# Editing an antibody Fv against a Streptosporangium oxidoreductase

The target is a TIGR03668 family PPOX class F420-dependent oxidoreductase from Streptosporangium.

Target sequence: MVEGVRLDLVEARSRFEAARVARLATVSEDNCPHLVPVTFAVVDEMIAIAIDHKPKSTVRLRRLANIAVNPQVSLLVDEYDDDWDRLWWVRADGHAQVREDGPERTRALEQLIARYGQYQEVPPTGPVILVHVTGWTGWSFR

Starting Fv: VH: EVQLVESGGGVVQPGRSLRLSCAASGFTISSYETHWVRQAPGRGLEWVAVIYGGGSKTHYVDSVKGRFTISRDNSKNTLYLQMNSLRAEDTAVYFCASIKLTDEGFEAYWGQGTLVTVSS VL: DIQMTQSPSSLSASVGDRVTITCRASQSIIIFANWYQQKPGKAPNLLIFAASNLESGVPSRFSGSGSGTEFTLTISSLQPEDFAAYYCLQSLTLPYTFGQGTRLEIK

Modelled complex:
């Protein structure tokens, strides 16, 4: 990185919120990393992730098991372009909780359904992962 | 084609030691987390121990902690349970089970079990 | 440790009956409830994983439901081969724990 700009909190959060897919990192009980793409919504100081987004739904068991034993998670959004003046990334670091029911799950699902047409057609029925963000880190080439 | 076979069970006196083996075929045991589960005669199932595939991390039920050691020999595709200071309450059929949990699914394979009897 | 309380402990039923077995966890296990069938002298046989997912090769008359602390195994129309012991298992938090079992007997 020759010339880069640390994004301030407002800009980092704005770019994260505008992205459509993030990469969720979790760690297993035996310290193995796990990294998967997720759809998400930013709600106040939280990032909400639904489970169940495919026909004949898969339960996404690895990430749920990982969070139960280690709530430390990170989410990354980025943009690659061959014009490197357009490169940037934002990482959210935080602690995850899983909600199977209740008002926090309901509110999170409302935000997720508002963002994704597929969720409007087939609402998620599984748990929701809520990440309390403890830090935003952003970088851009220009 | 996928198979787990336990062996090494038998009758032993309290305080003695016994080593169980669980040989895997049709899959690579180090790619799975592998568990020992036991069942006392006429009783329900009890989880005993696990070894994870990614490393040497292990965990035990409290009643066997300090007495039992789970281990794996990847060159032989085999899991072991070293049981020291055996007690009457350790009498059970011991099953091994290999489990793989992913975001896409769940695999579980079980052996047929080996009987351990601890009596005077 | 998470306790799994299974009910009923035994059940008599006839071929063709609909049967329901329940399991209650002492704290949330999300969806990490699994159901096993065990016949005498045999290893446990997985029926349902992650609350509601049918294991490959298991007949469709078996189904599971629930999340959090309450889980249910249902057999929609009993067959002669279904008379066995049934166990739930929580697999979220070590030590993993089984329910005490349900014996399903022919009436």
């Amino acid at each position: 990185m020759v010339e880069g700009v640390r994004l301030d909190l407002v800009e980092a959060r704005s770019r994260f919120e505008a992205a459509r897919v993030a990469r969720l990192a979790t760690v297993s009980e035996d310290n193995c990393p796990h990294l998967v793409p997720v759809t998400f919504a930013v709600v106040d100081e939280m990032i909400a992730i639904a489970i169940d987004h495919k026909p004949k739904s898969t339960v996404r068991l690895r990430r749920l098991a990982n969070i139960a034993v280690n709530p430390q998670v990170s989410l990354l959004v980025d943009e690659y372009d061959d014009d490197w003046d357009r490169l940037w990334w934002v990482r959210a670091d935080g602690h995850a909780q899983v909600r199977e029911d209740g008002p926090e799950r309901t509110r999170a699902l409302e935000q997720l359904i508002a963002r994704y047409g597929q969720y409007q057609e087939v609402p998620p029925t599984g748990p929701v992962i809520l990440v309390h963000v403890t830090g935003w880190t952003g970088w851009s080439f220009r | 084609e996928v198979q787990l076979v336990e062996s090494g069970g038998g009758v032993v006196q309290p305080g003695r030691s016994l080593r169980l083996s669980c040989a895997a075929s049709g899959f690579t045991i180090s790619s799975y987390e592998t568990h020992w589960v036991r069942q006392a005669p006429g009783r329900g199932l009890e989880w005993v121990a696990v070894i994870y595939g990614g490393g040497s991390k292990t965990h035990y039920v409290d009643s066997v902690k300090g007495r039992f050691t789970i281990s794996r020999d990847n060159s032989k595709n085999t899991l072991y349970l070293q049981m020291n200071s055996l007690r009457a309450e350790d009498t059970a059929v011991y099953f091994c089970a290999s489990i793989k949990l992913t975001d896409e699914g769940f695999e579980a394979y079980w052996g047929q079990g080996t009987l351990v009897t601890v009596s005077s | 440790d998470i306790q799994m309380t299974q009910s009923p402990s035994s059940l008599s039923a006839s071929v063709g009956d609909r049967v329901t077995i329940t399991c209650r966890a002492s704290q949330s296990i999300i969806i990490f409830a699994n159901w096993y069938q065990q016949k005498p002298g045999k290893a446990p046989n997985l029926l349902i994983f992650a609350a509601s997912n049918l294991e490959s090769g298991v007949p469709s008359r078996f189904s599971g439901s629930g999340s959090g602390t309450e889980f249910t195994l249902t057999i929609s129309s009993l067959q002669p081969e279904d008379f066995a012991a049934y166990y739930c298992l929580q697999s979220l938090t070590l030590p993993y724990t089984f329910g005490q079992g349900t014996r399903l007997e022919i009436k």

The site centers on a helical stretch of the target offering hydrophobic L61, L64, A65 and A68 beside positively charged R62 and R63. Around it lie the S57–R60 loop, the acidic pair E29 and D30, and V98 and E100.

Every structure and binding effect described here is a computational prediction, not a measurement. Binder residues are marked VH or VL, unmarked residues are the target's, and numbering is sequential along each chain. Each mutant is made from, and compared with, the best design so far, called the template.

## Mutant 1

Q: VH Y52 lies against E29 and D30, VH L101 against L61 and R62, and VL I30 against V98, E100 and P127. Is VH Y52→W + VH L101→M + VL I30→L bad news for binding?

A: Yes, predicted binding suffers badly. No reliable pose emerges, so no single edit can be blamed.

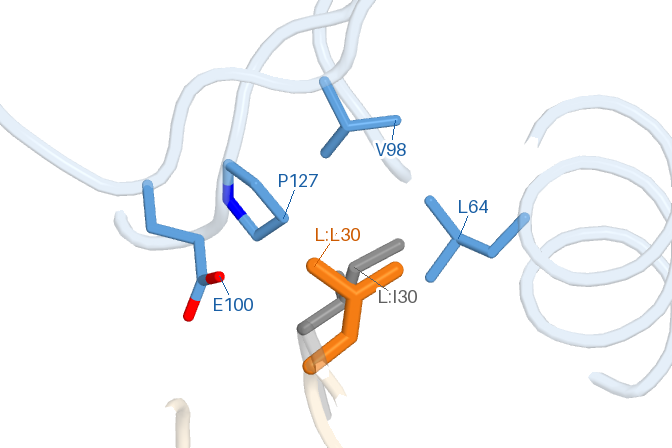
VL I30→L near V98, E100 and P127, with the old side chain gray, the new one orange and target residues blue. Throughout, dashed lines are the polar contacts of just the one model drawn; the text goes by what most predictions agree on, which may be fewer bonds.

## Mutant 2

Q: VH G55, in CDR-H2, grazes D30, which VH Y52 also touches; VH L101 meets the helix. Is binding stronger or weaker with VH Y52→W + VH G55→S + VH L101→M?

A: Much weaker, as predicted from a complex too uncertain to reveal why.

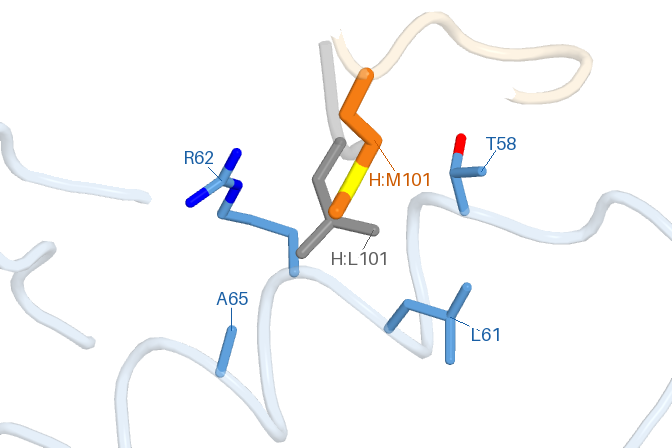
VH L101→M near L61 and R62.

## Mutant 3

Q: VH Y52 rests on the acidic pair, while VL T93, in CDR-L3, has no steady contact. Will the target be bound less tightly after VH Y52→W + VL T93→S?

A: Yes, far less tightly in the prediction, again without a dependable pose. Every mutant so far shares VH W52, suggesting that its larger ring fits this template poorly.

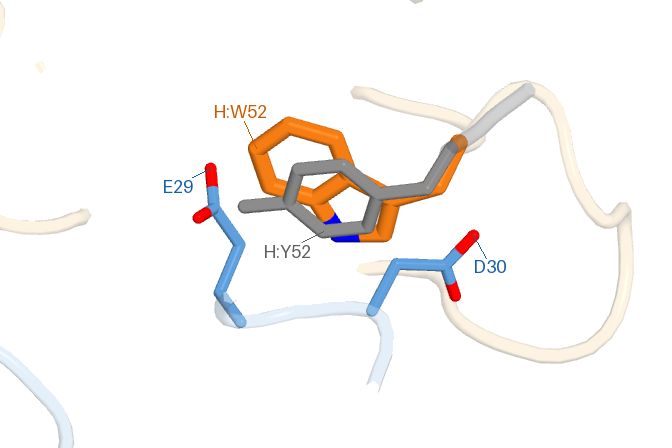
VH Y52→W beside E29 and D30.

## Mutant 4

Q: VH L101, in CDR-H3, presses on L61 and R62, and VL L94 brushes E29. Up, down, or flat: binding after VH L101→M + VL L94→T?

A: Down, as modelled. VH M101 additionally reaches T58, and VL T94 still only brushes E29. Despite new hydrogen bonds elsewhere, VH D103 loses its packing against H34 and R60 and a bond to the R62 backbone, which may explain the drop.

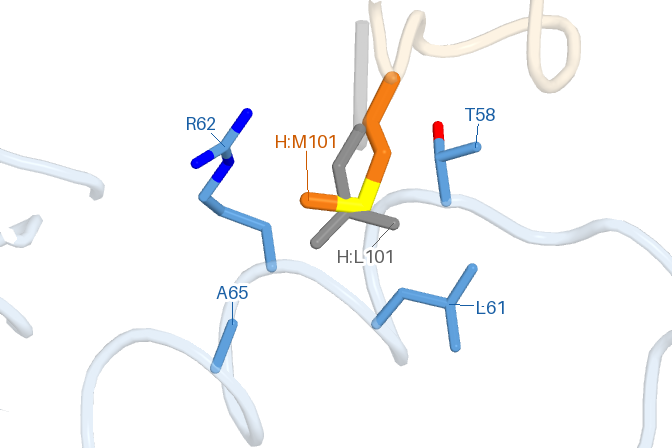
VH L101→M with T58, L61 and R62.

## Mutant 5

Q: VH L101 contacts L61 and R62, and nearby VH G105 skims L61. Does binding rise after VH L101→M + VH G105→D?

A: Yes, predicted binding rises, and both edits enter the template. VH M101 keeps L61 and its backbone bond to R62, while VH D103 gains packing against R63. VH D105 has no steady contact, though its charge may suit this arginine-rich region. Neither edit's effect is isolated.

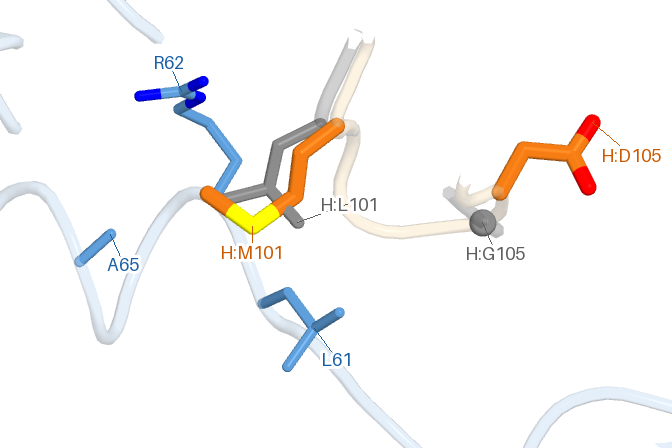
VH L101→M + VH G105→D near L61, R62 and A65.

## Mutant 6

Q: VL I30, in CDR-L1, touches V98 and E100, and framework residue VL F49 touches L61. Is VL I30→R + VL F49→Y bad news for binding?

A: Yes, computed binding suffers greatly, and no trustworthy pose remains. Both edits add polarity beside hydrophobic target residues, a possible cause.

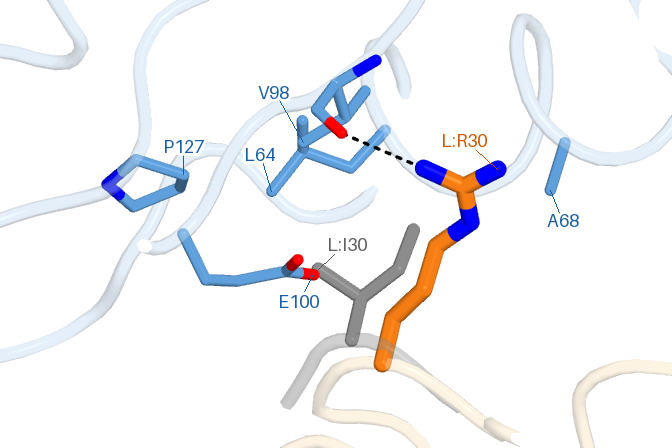
VL I30→R near L64, V98 and E100.

## Mutant 7

Q: VH D103 forms a salt bridge with R63 and hydrogen bonds with the backbone of R62 and R63. VL I31 and VL F32 cover L61 and L64. Stronger or weaker binding with VH D103→E + VL I31→V + VL F32→H?

A: Far weaker in the model, with no settled pose. Glutamate may be too long for aspartate's bonding geometry, and the VL edits may thin the hydrophobic cover.

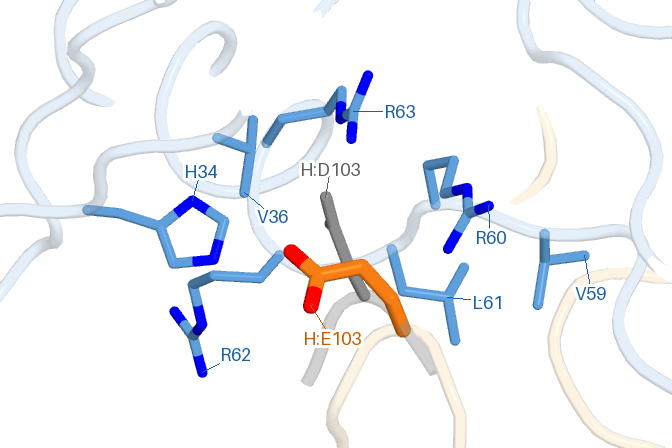
VH D103→E, laid onto the earlier design's pose, near R60, R62 and R63.

## Mutant 8

Q: VL I30 meets V98 and E100, whereas VH G55 and VL Y96 lack steady contacts. Will the target be bound less tightly after VH G55→S + VL I30→L + VL Y96→W?

A: No, tighter binding is predicted, and all three edits carry forward. VH S55 touches and hydrogen-bonds D30, VL L30 keeps V98, and VL W96 makes no lasting contact. The serine's bond and new VH F106 packing against L61 plausibly outweigh bonds lost to E29 and E100.

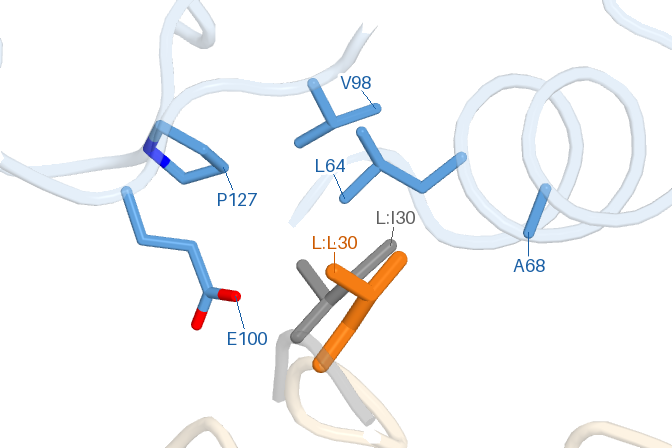
VL I30→L near A68, V98 and E100.

## Mutant 9

Q: VH E104 just reaches R60, and VL A50, in CDR-L2, sits against L61. Up, down, or flat: binding after VH E104→Y + VL A50→L?

A: Sharply down, by prediction. VH Y104 lies against R60 and VL L50 against L61, but VH D103 loses packing with R63, and VH F106 with L61. The added bulk may shift CDR-H3.

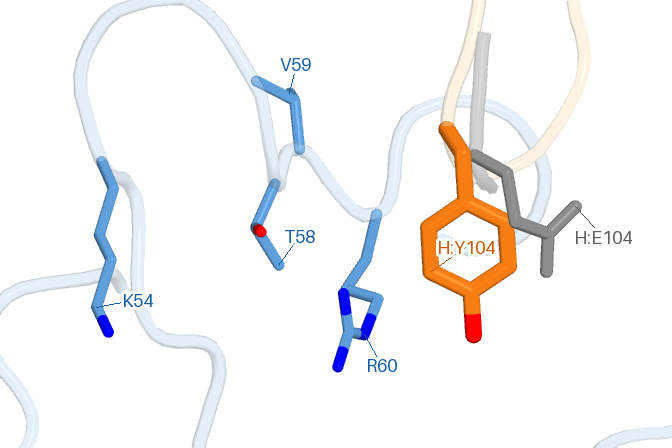
VH E104→Y near T58 and R60.

## Mutant 10

Q: VH D103 pairs with R63, VL L30 touches V98, and VL L94 grazes E29. Does binding rise after VH D103→K + VL L30→F + VL L94→Y?

A: No, predicted binding falls steeply, leaving no credible pose. Lysine would bring positive charge to R60, R62 and R63, making repulsion a likely contributor.

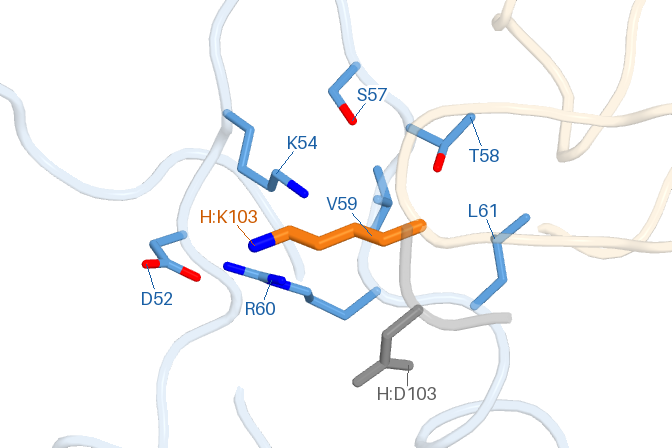
VH D103→K, laid onto the earlier design's pose, near T58, R60 and L61.

## Mutant 11

Q: VH D103 holds R63 and VL L30 meets V98, while VL F49 now lacks a steady contact. Is VH D103→Q + VL L30→N + VL F49→Y bad news for binding?

A: Yes, modelled binding suffers severely, and the pose is unresolved. Glutamine cannot form the salt bridge, and asparagine probably suits V98 poorly.

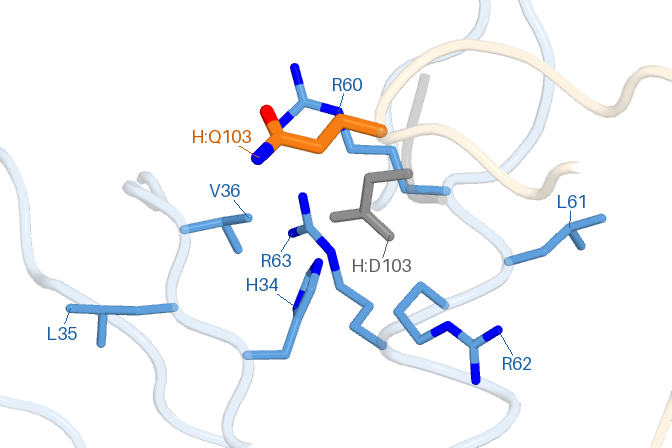
VH D103→Q near H34, R62 and R63.

## Mutant 12

Q: VH E104 skims R60, VL N53 skims T58, and VH D105 has no regular partner. Stronger or weaker binding with VH E104→P + VH D105→L + VL N53→G?

A: Much weaker, computationally. The VH P104 backbone bonds to T58, VH L105 grazes it, and VL G53 has no steady contact. VH D103 loses packing with R63 and its bond to that backbone. Removing two acids and adding rigid proline may unsettle CDR-H3.

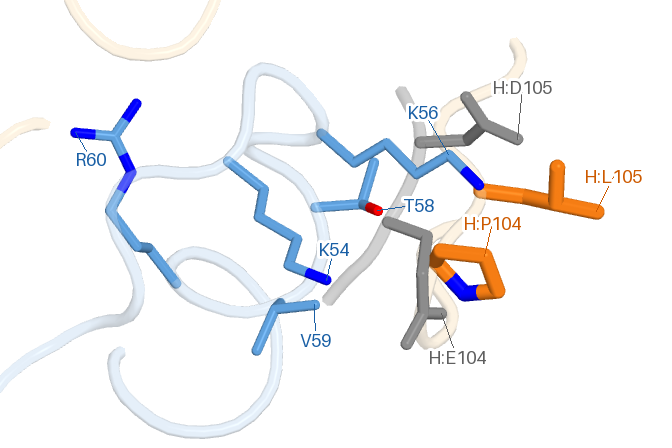
VH E104→P + VH D105→L near T58 and R60.

## Mutant 13

Q: VH S55 hydrogen-bonds D30, and VL N53 lightly touches T58. Will the target be bound less tightly after VH S55→Y + VL N53→G?

A: Yes, looser binding is expected. VH Y55 only brushes D30 and N31, and VL G53 has no firm contact. Tyrosine's hydroxyl probably sits too far out to replace serine's.

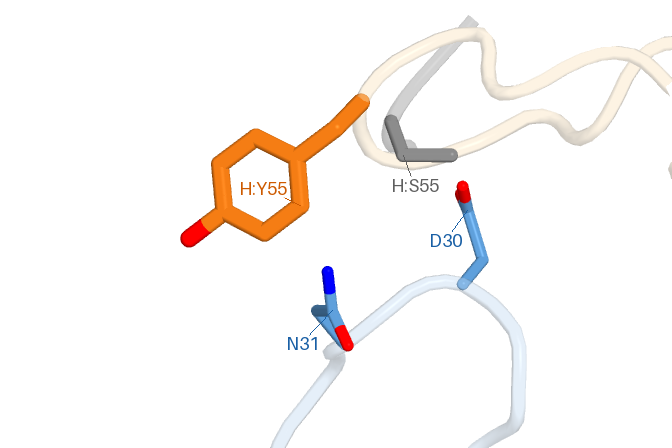
VH S55→Y beside D30 and N31.

## Mutant 14

Q: VH S55 bonds to D30, VL L30 rests on V98, and VL N53 grazes T58. Up, down, or flat: binding after VH S55→N + VL L30→K + VL N53→Q?

A: Down, in the prediction. VH N55 bonds to the D30 backbone and VL Q53 meets V59, but VL K30 leaves V98 and VL I31 leaves L61. Lost hydrophobic packing may be the cost.

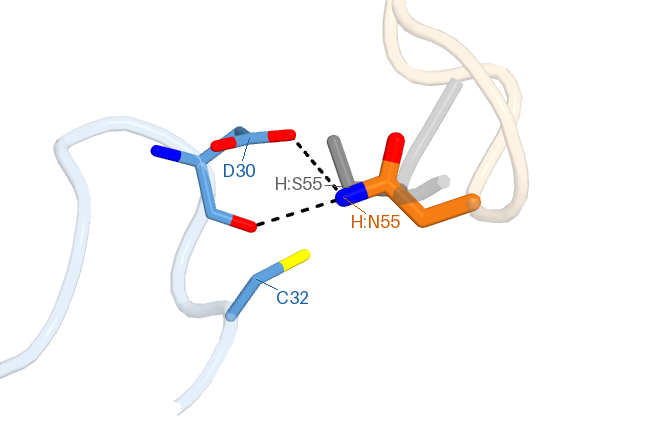
VH S55→N beside D30 and C32.

## Mutant 15

Q: VH Y52 touches the acidic pair and hydrogen-bonds E29, VH K57 touches D30, and VL L94 skims E29. Does binding rise after VH Y52→W + VH K57→R + VL L94→T?

A: Yes, predicted binding rises, and this becomes the template. VH W52 covers E29 and D30, VH R57 spans D30 and N31, and VL T94 bonds to E29 through side chain and backbone. CDR-H3 gains backbone bonds with L61 and R62.

VH W52 and VL T94 both appear in earlier losing mutants, so their value seems to depend on context. Perhaps threonine supplies the hydroxyl that E29 loses with tyrosine.

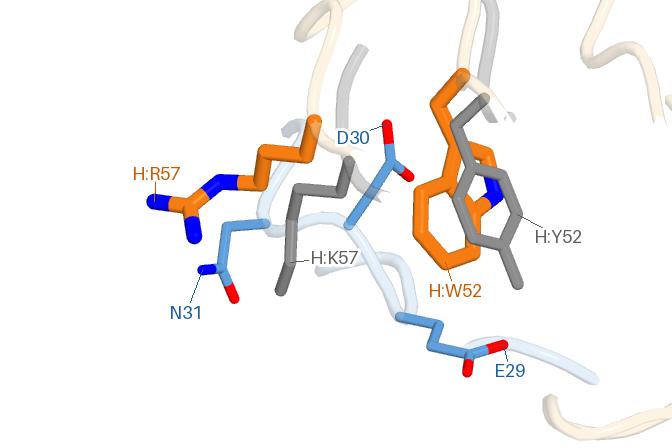
VH Y52→W + VH K57→R beside E29, D30 and N31.

## Mutant 16

Q: VH T102 pairs backbones with R62, and VH D103 bonds to L61, R62 and R63. Is VH T102→I + VH D103→G bad news for binding?

A: Yes, computed binding suffers heavily. VH I102 only grazes T58, VH G103 bonds to T58 through its backbone, and VH E104 loses a salt bridge with R60. Without the carboxylate, the loop probably loses its anchor.

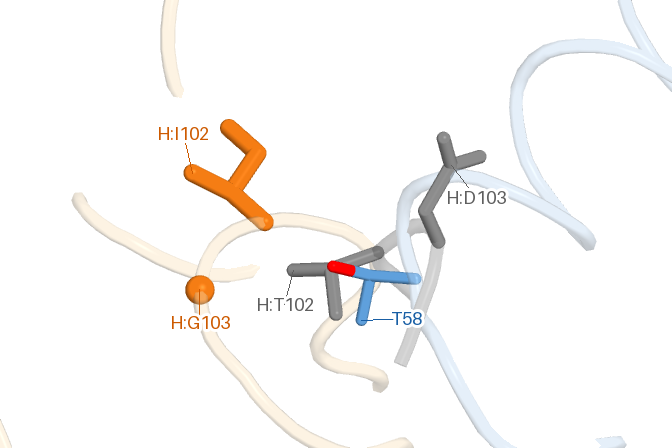
VH T102→I + VH D103→G near T58, with the old binder laid onto the new pose.

## Mutant 17

Q: VL L30 touches A68 and V98, VL F32 covers L61, L64 and A65, and VL T94 bonds to E29. Stronger or weaker binding with VL L30→Y + VL F32→W + VL T94→I?

A: Far weaker, as modelled. VL W32 keeps the same partners, but VL Y30 trades A68 and V98 for E100, and VL I94 lacks the side-chain bond to E29. Both losses may matter.

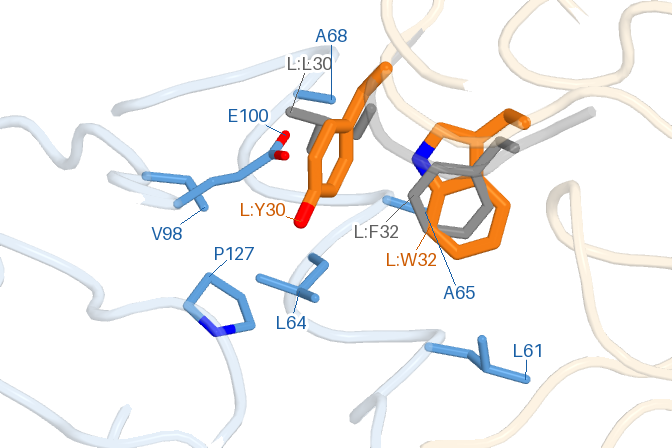
VL L30→Y + VL F32→W near L61, L64, V98 and E100.

## The best design

Mutant 15 is the best overall, with a confidently modelled interface and far better predicted binding than the start. It carries VH Y52→W + VH G55→S + VH K57→R + VH L101→M + VH G105→D + VL I30→L + VL L94→T + VL Y96→W.

Final Fv: VH: EVQLVESGGGVVQPGRSLRLSCAASGFTISSYETHWVRQAPGRGLEWVAVIWGGSSRTHYVDSVKGRFTISRDNSKNTLYLQMNSLRAEDTAVYFCASIKMTDEDFEAYWGQGTLVTVSS VL: DIQMTQSPSSLSASVGDRVTITCRASQSILIFANWYQQKPGKAPNLLIFAASNLESGVPSRFSGSGSGTEFTLTISSLQPEDFAAYYCLQSLTTPWTFGQGTRLEIK

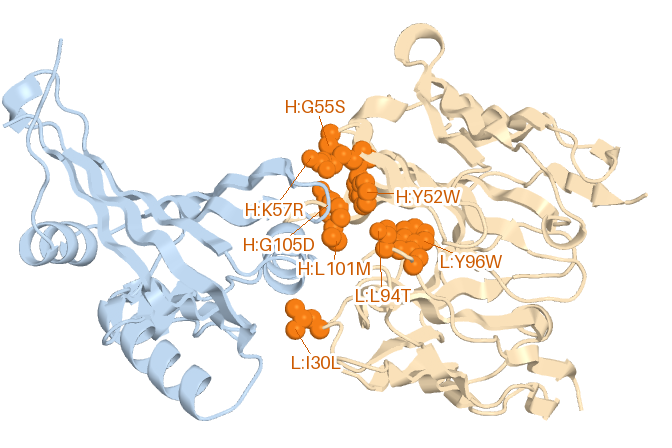
The final complex, with the target pale blue, the binder pale orange and side chains that differ from the start as orange spheres.

## What this target wants

Edits always come in groups here, so single-position preferences are inferences. At the basic patch, the predictions favor a short acid, VH D103, gripping R63 and the adjacent backbone, with VH E104 facing R60.

On the hydrophobic face, they favor VH M101 against L61, aromatic VL F32 over L61, L64 and A65, and aliphatic VL L30 and VL L92 around A68. At E29 and D30, they favor small hydroxyl side chains, VH S55 and VL T94, together with VH W52 and VH R57.

They disfavor replacing VH D103, even with glutamate, and placing charged, polar or aromatic residues at VL position 30. They also argue against bulk at VL position 50 or VH position 55, and against VH W52 without its final neighbors.